A binder for the regulatory protein MarR from Clostridia faced a problem of mixed chemistry. The site was largely helical and rich in leucine, methionine and phenylalanine, but charged and polar groups lay among them. Nonpolar surface had to be covered without depriving those groups of water or a hydrogen-bonding partner. All structures and outcomes described here were computed rather than measured, so every effect on binding is a prediction.

The target had the sequence MLNKRQIMIELDGLFQKVVKEENCQFKELLHENITPAQFMLLKLICHKAECKAADIAQILEVSPAAATNMLERLYKNGWIERGRSEKDRRVVWLKLTPSGKELLTDVEARRIDLMLERFKNVTEEEMVFIKKIFLNVLNNMKPD

The starting design, an 88-residue minibinder, was SDLWIPLLIEATKRAVRNNPNLSDDEKRRLLDEVTDIGDVIGILEALIQEIEDADDDDDDEEEKRELKEKFKKHIEKLKQILPEVMNQ

Predicted starting complex, target first:
């Protein structure tokens, strides 16, 4: 009979294997011209209300040259564009183009489809039970 | 990659949503900050993985190791913000 500690060690190992496989499959979902890091950067730009190029270097703690290189790939593929503030014409922000928004939406939809395929033999009852377990774990992470 | 980071992000967001002492504006700002933290961690983990995938092809192993350590330290700093947000 396995004790709870031994079960948790096994779960941690299994979880790491699943995440590793998920990361490999995610890379295959991406178009040939974008890396996982560049795609995640696109998500960051989408989520931030006002995102400037200088902010990217600062928030990631990378050199300005590294941030410029990452952004130039996104510009060249037409996924981001530069906008200028009408209030202060010296301010230039990054925003997603319609093509960039479509890329985000398409990849995320494919991610969900892949997860559904991985869970195809898991019953709805089992899915509900897993959800309940995760909600319990979230509550134990010291919510106030 | 740390498998518990997505759970920690979600737990932090839930704590913010359920905090009766925060105004709607404060909740919005904190949820945006936690979202940004999650996105930045994701970028840094992907960059670490890219360095590791190229590991055997480069003669500058020390520079690669230092860059990975820098990213890992940044991830740990970002993770330390999450408990502070939870306890607002």
């Amino acid at each position: 009979m396995l004790n709870k500690r031994q079960i948790m060690i096994e779960l941690d190992g299994l979880f790491q294997k699943v995440v590793k496989e998920e990361n490999c499959q995610f890379k295959e979902l991406l178009h040939e011209n974008i890396t996982p890091a560049q795609f995640m950067l696109l998500k960051l730009i989408c989520h931030k209300a006002e995102c400037k190029a200088a902010d990217i270097a600062q928030i990631l703690e990378v050199s300005p040259a590294a941030a410029t290189n990452m952004l130039e790939r996104l510009y060249k593929n037409g996924w981001i564009e530069r906008g200028r503030s009408e209030k202060d014409r010296r301010v230039v922000w990054l925003k997603l183009t319609p093509s960039g928004k479509e890329l985000l939406t398409d990849v995320e939809a494919r991610r969900i489809d892949l997860m559904l395929e991985r869970f195809k033999n898991v019953t709805e009852e089992e899915m509900v039970f897993i959800k309940k377990i995760f909600l319990n774990v979230l509550n134990n992470m010291k919510p106030d | 990659s740390d498998l518990w980071i997505p759970l920690l992000i979600e737990a932090t967001k839930r704590a913010v949503r359920n905090n009766p002492n925060l105004s709607d504006d404060e909740k919005r700002r904190l949820l945006d900050e936690v979202t940004d933290i999650g996105d930045v961690i994701g970028i840094l983990e992907a960059l670490i993985q890219e360095i590791e995938d190229a590991d055997d092809d480069d003669d500058d192993e020390e520079e690669k190791r230092e860059l990975k350590e820098k990213f890992k330290k940044h991830i740990e700093k970002l993770k330390q913000i999450l408990p502070e947000v939870m306890n607002q």

The binder's first helix lay against the target's Phe134, Leu138 and Met141, its second crossed the target from Thr35 to Lys48, and its third met the target from Ile59 to Val62. Each variant was made from the parent, the best design at that point, and compared with it. Mutated positions always belong to the binder.

Mutating glutamate 10 to aspartate, lysine 70 to arginine and phenylalanine 71 to valine was predicted to render the binder far less sticky toward the target. The shorter Asp10 and Val71 no longer packed against the target's Leu138 and Val62, respectively, while Arg70 lost the lysine's hydrogen bond to the backbone of target Glu61. The binder's Arg14 also released target Asn139. With several contacts failing together, no single mutation could be blamed, and the parent was retained.

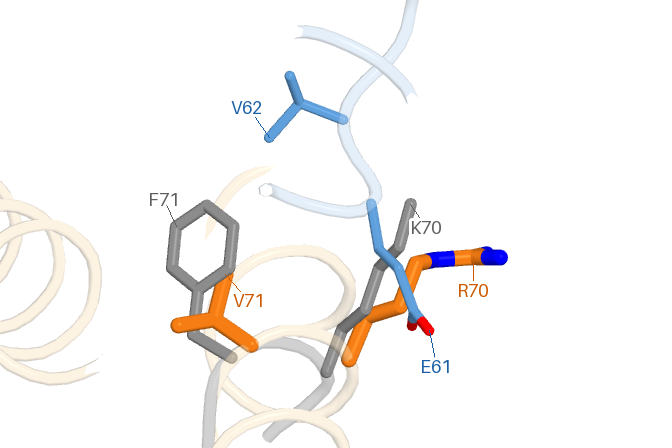
Lysine 70 to arginine and phenylalanine 71 to valine near target Glu61 and Val62, with old side chains gray, new ones orange and target residues blue. Only one of the repeated predictions is pictured each time, with dashes for its possible hydrogen bonds; the discussion ignores those that don't recur across predictions.

Following the mutation of leucine 47 to isoleucine, the modelled complex was about equally stable. Leucine had rested on the target's Ala37, whereas its β-branched isomer only grazed that residue and target Met70. The looser fit apparently cost little, but leucine stayed.

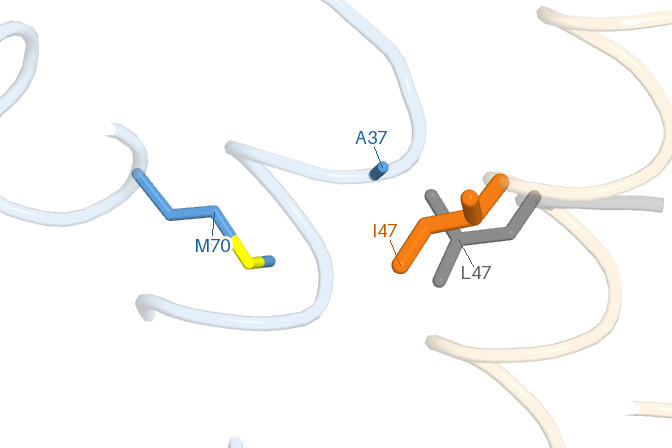
Leucine 47 to isoleucine, beside target Ala37 and Met70.

Changing aspartate 39 to serine made predicted binding essentially no different. Serine preserved the packing against target Leu44 but gave up the hydrogen bond to target His47. That bond therefore seemed to contribute little, perhaps because water could replace it. The parent was unchanged.

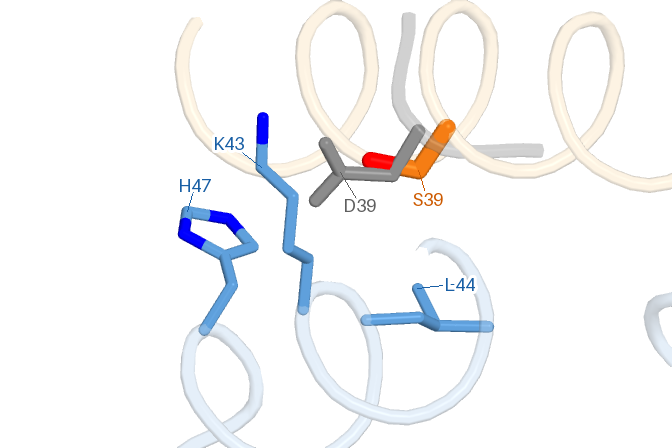
Aspartate 39 to serine, with target Lys43, Leu44 and His47.

The isoleucine 43 to valine variant showed improved binding in the model. Isoleucine, on the second helix, had contacted the target's Met40, Leu41, Leu44 and Leu60. Valine, a methylene smaller, kept all but Leu44, and the binder's Asp39 gained packing against target His47. The smaller side chain may have let the helix settle more comfortably into this hydrophobic patch. This variant became the parent.

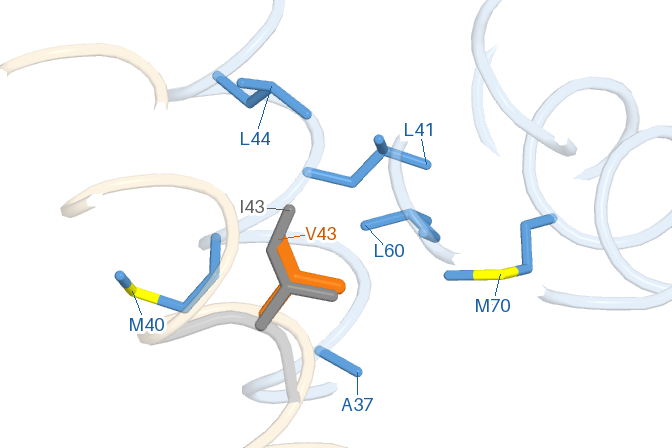
Isoleucine 43 to valine, among target Met40, Leu41, Leu44 and Leu60.

Carrying glutamate 10 to glycine, alanine 46 to proline and glutamate 50 to arginine, the modelled complex appeared far less stable than the parent. No reliable binding arrangement emerged, so new contacts could not be assigned. In the parent, Ala46 had sat against the target's Pro36 and Ala37, and Glu50 had hydrogen-bonded to target Thr35. Glycine and proline both tend to destabilize helices, and arginine reversed a charge, so any of these could have contributed. The variant was discarded.

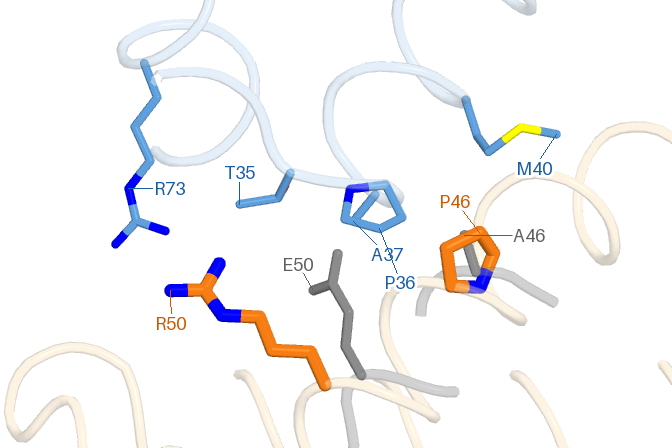
Alanine 46 to proline and glutamate 50 to arginine, near target Thr35, Pro36 and Ala37.

The interaction made by the leucine 3 to phenylalanine variant was predicted to gain strength over the parent. From the N-terminal loop, leucine had packed against the target's Phe15 and Val19. The aromatic ring kept these partners and also reached target Phe134, plausibly filling out a nonpolar cluster, while the binder's Ser1 gained a hydrogen bond to target Asn23. Phe3 was carried forward.

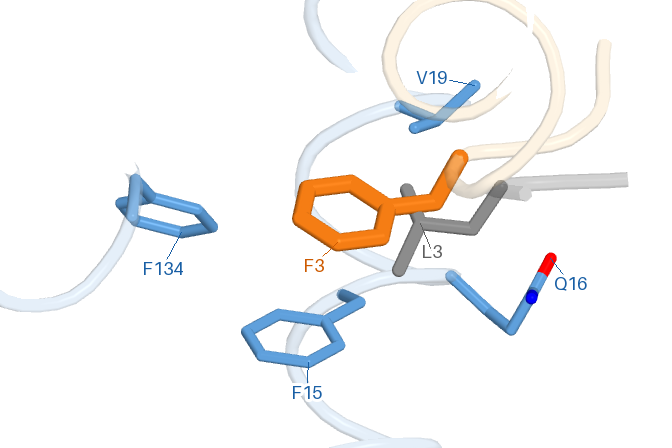
Leucine 3 to phenylalanine, with target Phe15, Val19 and Phe134.

Mutating glutamate 10 to alanine, phenylalanine 71 to methionine and asparagine 87 to tryptophan left the binder less sticky by prediction. Ala10 fell short of target Leu138, and Met71 only brushed target Val62. Trp87 lay against the target's Asn139 and Lys142, whereas asparagine had touched Pro143. The first helix also seemed to shift: its Leu7 lost target Leu138 and Met141, and its Arg14 approached the like-charged target Lys131. The causes could not be separated, and the parent was kept.

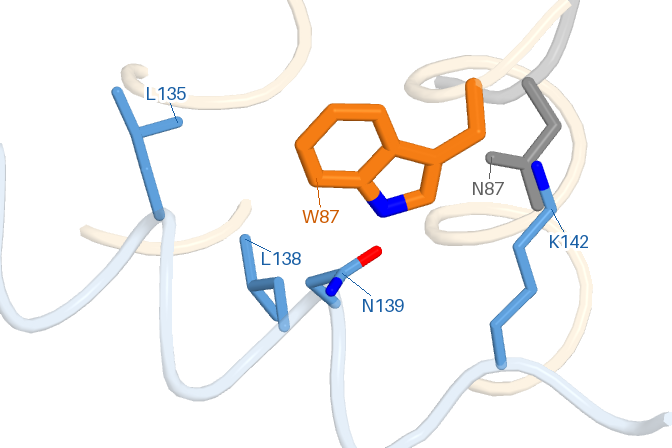
Asparagine 87 to tryptophan near target Asn139 and Lys142, with the old binder overlaid on the new pose.

After glutamate 10 was changed to glutamine, the computed complex was about as stable as before. The amide had the acid's length, although it touched target Leu138 more lightly. The negative charge thus seemed dispensable, but without a gain the mutation was not adopted.

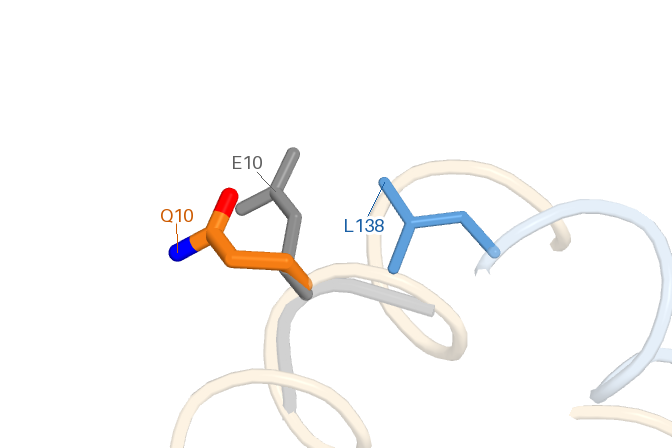
Glutamate 10 to glutamine, beside target Leu138.

Together, valine 40 to threonine, valine 43 to isoleucine and glutamine 49 to glutamate made no appreciable difference to predicted binding. Thr40 kept target Ile59 but lost target Leu44, which the restored Ile43 touched again. Glu49 formed a salt bridge with target Lys27, where glutamine had lacked a stable partner. Since valine had earlier been favored at position 43, the other mutations may have offset its removal. The parent stood.

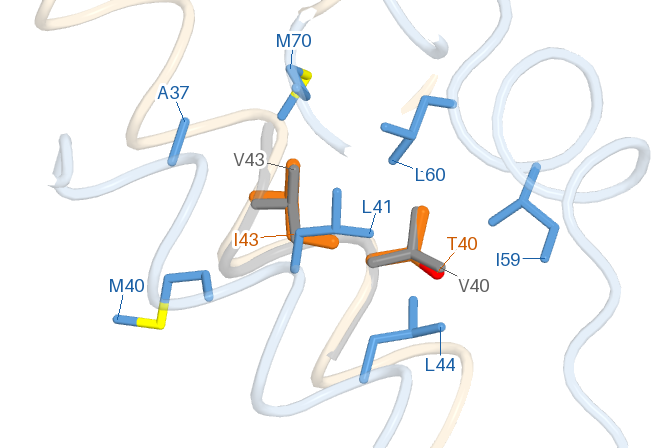
Valine 43 to isoleucine and valine 40 to threonine, near target Met40, Leu41, Leu44, Ile59 and Leu60.

The leucine 44 to lysine variant showed essentially unchanged binding in the model. Leucine had scarcely reached target Leu60, whereas lysine packed against it and hydrogen-bonded to its backbone. However, the binder's Lys70 lost its bond to the backbone of target Glu61, and contacts along the first helix were reshuffled. Gains and losses may have cancelled, and leucine was retained.

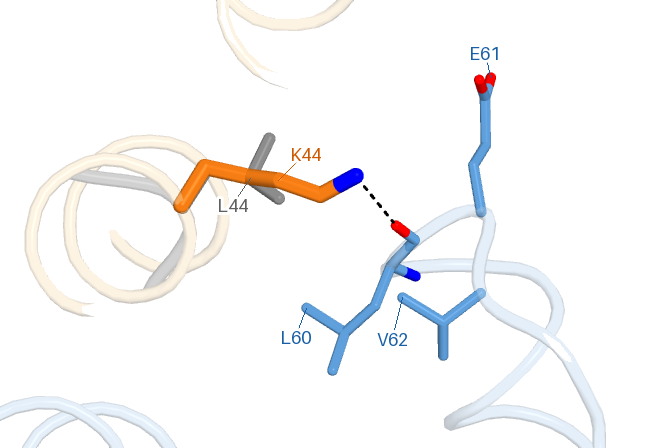
Leucine 44 to lysine, with target Leu60, Glu61 and Val62.

With glutamate 50 mutated to leucine, the modelled complex appeared less stable than the parent. The carboxylate had accepted a hydrogen bond from target Thr35. Leucine could not do so and found no lasting contact in exchange, suggesting that this spot called for a polar partner. Glutamate was kept.

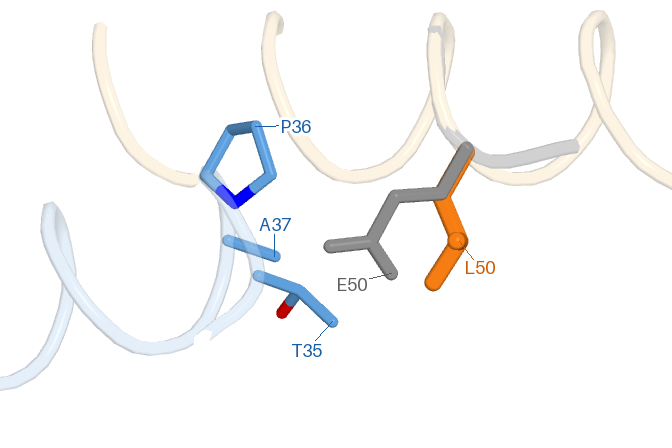
Glutamate 50 to leucine, near target Thr35, Pro36 and Ala37.

Combining aspartate 32 to serine, aspartate 36 to glutamate and valine 40 to threonine gave an interaction predicted to be stronger than the parent's. Position 32 had no persistent target contact before or after. The longer Glu36 preserved the salt bridge with target Lys48 and added packing against target Ile59, while Thr40 kept Ile59 and lost target Leu44. Glutamate's extra reach offered a plausible explanation, although no variant isolated it. All three mutations entered the parent.

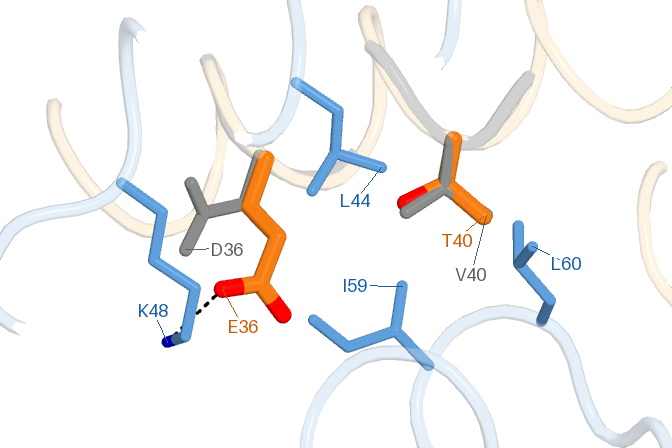
Valine 40 to threonine and aspartate 36 to glutamate, with target Leu44, Lys48 and Ile59.

Mutating glutamine 49 to arginine rendered the binder neither more nor less sticky in the prediction. The longer side chain reached target Asn23, where glutamine had made no regular contact. Such a flexible contact probably buried too little surface to matter, and it was not carried forward.

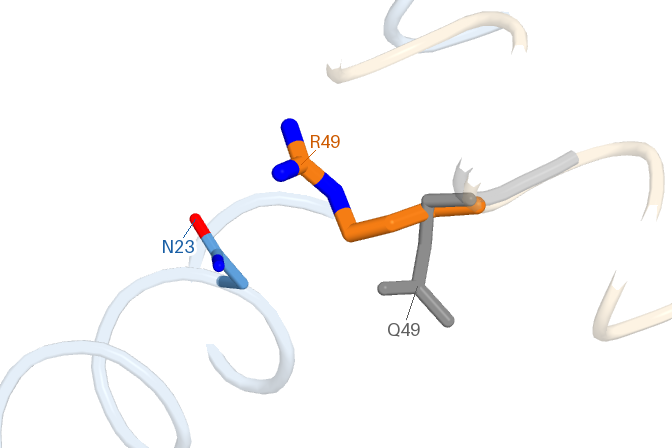
Glutamine 49 to arginine, beside target Asn23.

Following the change of serine 1 to glutamine, the complex was computed to be similarly stable. Serine had only skimmed the target's Val19 and Asn23 in this parent, whereas glutamine packed against Asn23 and hydrogen-bonded to it. The binder's Ala11 gained target Leu138, but its Leu8 lost target Met141. A bond at a mobile terminus may have been worth little, and serine remained.

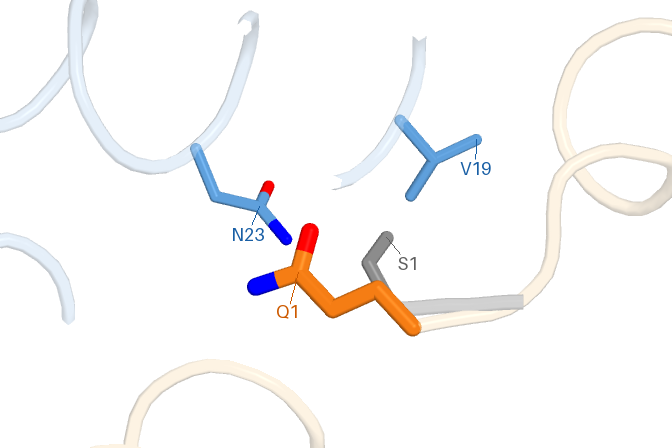
Serine 1 to glutamine, with target Val19 and Asn23.

Mutating phenylalanine 3 to leucine, threonine 40 to isoleucine and lysine 77 to arginine made predicted binding weaker. Leu3 touched the target's Phe15 and Gln16 but lost Val19 and Phe134. Ile40 traded target Ile59 for target Leu44, and the binder's Glu36 also lost Ile59, while Arg77 maintained the salt bridge with target Glu61. The result agreed with the earlier preference for Phe3, although the changes around Ile59 may have contributed. The variant was set aside.

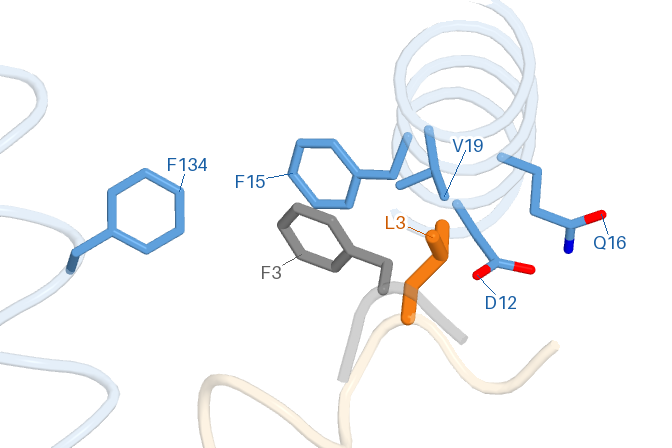
Phenylalanine 3 to leucine, near target Phe15, Gln16, Val19 and Phe134.

The glutamate 10 to glutamine variant, made from the current parent, again showed little change in predicted binding. This time glutamine packed against target Leu138 as glutamate had, and the binder's Ala11 joined it. The contact presumably relied on the side chain's methylene groups rather than its charge. Glutamate was retained.

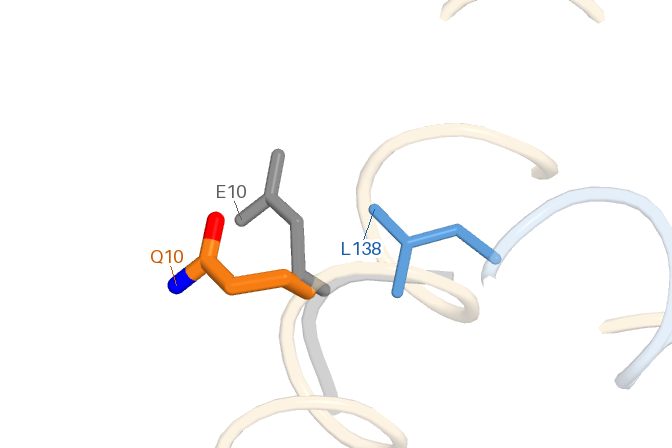
Glutamate 10 to glutamine, with target Leu138.

Carrying arginine 14 to isoleucine, glycine 42 to aspartate and histidine 74 to leucine, the modelled complex appeared about as stable as the parent. Position 14 stayed marginal to the interface. Asp42 packed against target Met40, which glycine had hardly touched, and formed a salt bridge with target Lys43. Leu74 still covered the target's Leu60 and Glu61 but lost histidine's hydrogen bonds to the backbone of Ile59 and Leu60. One polar interaction may have compensated for another, and the parent was kept.

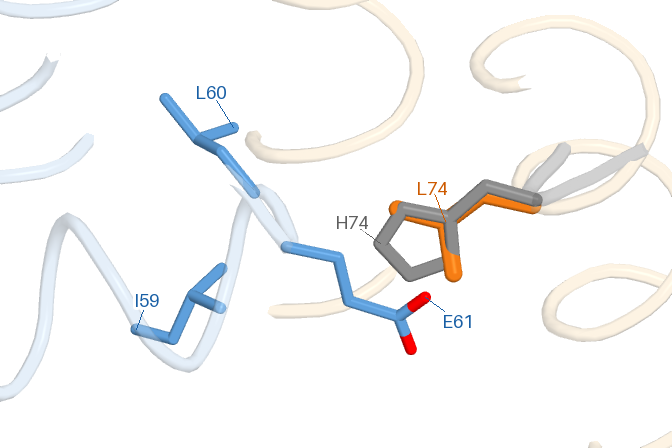
Histidine 74 to leucine, with target Ile59, Leu60 and Glu61.

The interaction made by the methionine 86 to serine variant was predicted to keep roughly the parent's strength. Serine largely withdrew from target Pro143, as did the binder's neighboring Asn87. This packing between the chain ends seemed to matter little, and the mutation was not adopted.

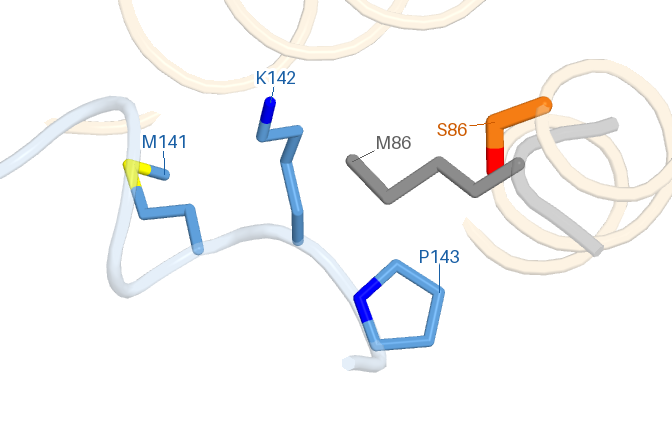
Methionine 86 to serine, near target Met141, Lys142 and Pro143.

Mutating glutamate 45 to aspartate left the binder's predicted stickiness about the same. Neither acid held a contact with the target, so shortening this second-helix side chain changed nothing evident at the interface. The parent was retained.

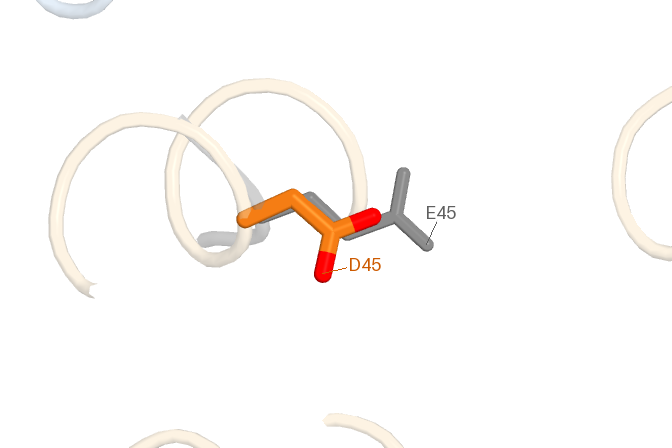
Glutamate 45 to aspartate, with no target residue close enough to be drawn.

The best design overall carried Phe3, Ser32, Glu36, Thr40 and Val43. It was predicted to bind far better than the starting design, through a confidently modelled interface.

Its sequence was SDFWIPLLIEATKRAVRNNPNLSDDEKRRLLSEVTEIGDTIGVLEALIQEIEDADDDDDDEEEKRELKEKFKKHIEKLKQILPEVMNQ

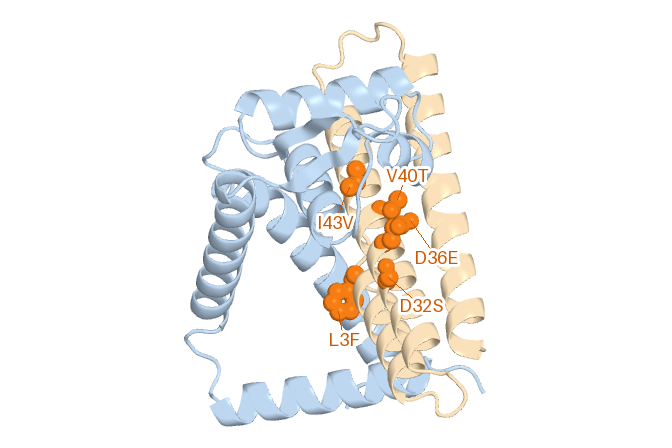
The final complex, with the target pale blue, the binder pale orange and side chains that differ from the start as orange spheres.

The predictions favored a binder with well-fitted side chains in two hydrophobic regions. In one, an aromatic residue at position 3 spanned the target's Phe15, Val19 and Phe134, beside binder Leu7, Leu8 and Ala11 on the surface around target Met141. In the other, a compact valine at position 43 suited the target's Met40, Leu41 and Leu60 better than isoleucine did. Around these regions, the models favored a hydrogen-bond acceptor at position 50 for target Thr35 and, as part of a joint change, Glu36 and Thr40 against target Ile59, with the glutamate also pairing with target Lys48.

The predictions argued against leucine at position 50. Less conclusively, since these mutations came in groups, they disfavored short side chains at position 10, replacement of Phe71 against target Val62, and proline within the second helix. Added polar contacts at positions 1, 44 and 49 brought no evident predicted benefit, suggesting that fit in the hydrophobic regions mattered more than further bonds around them.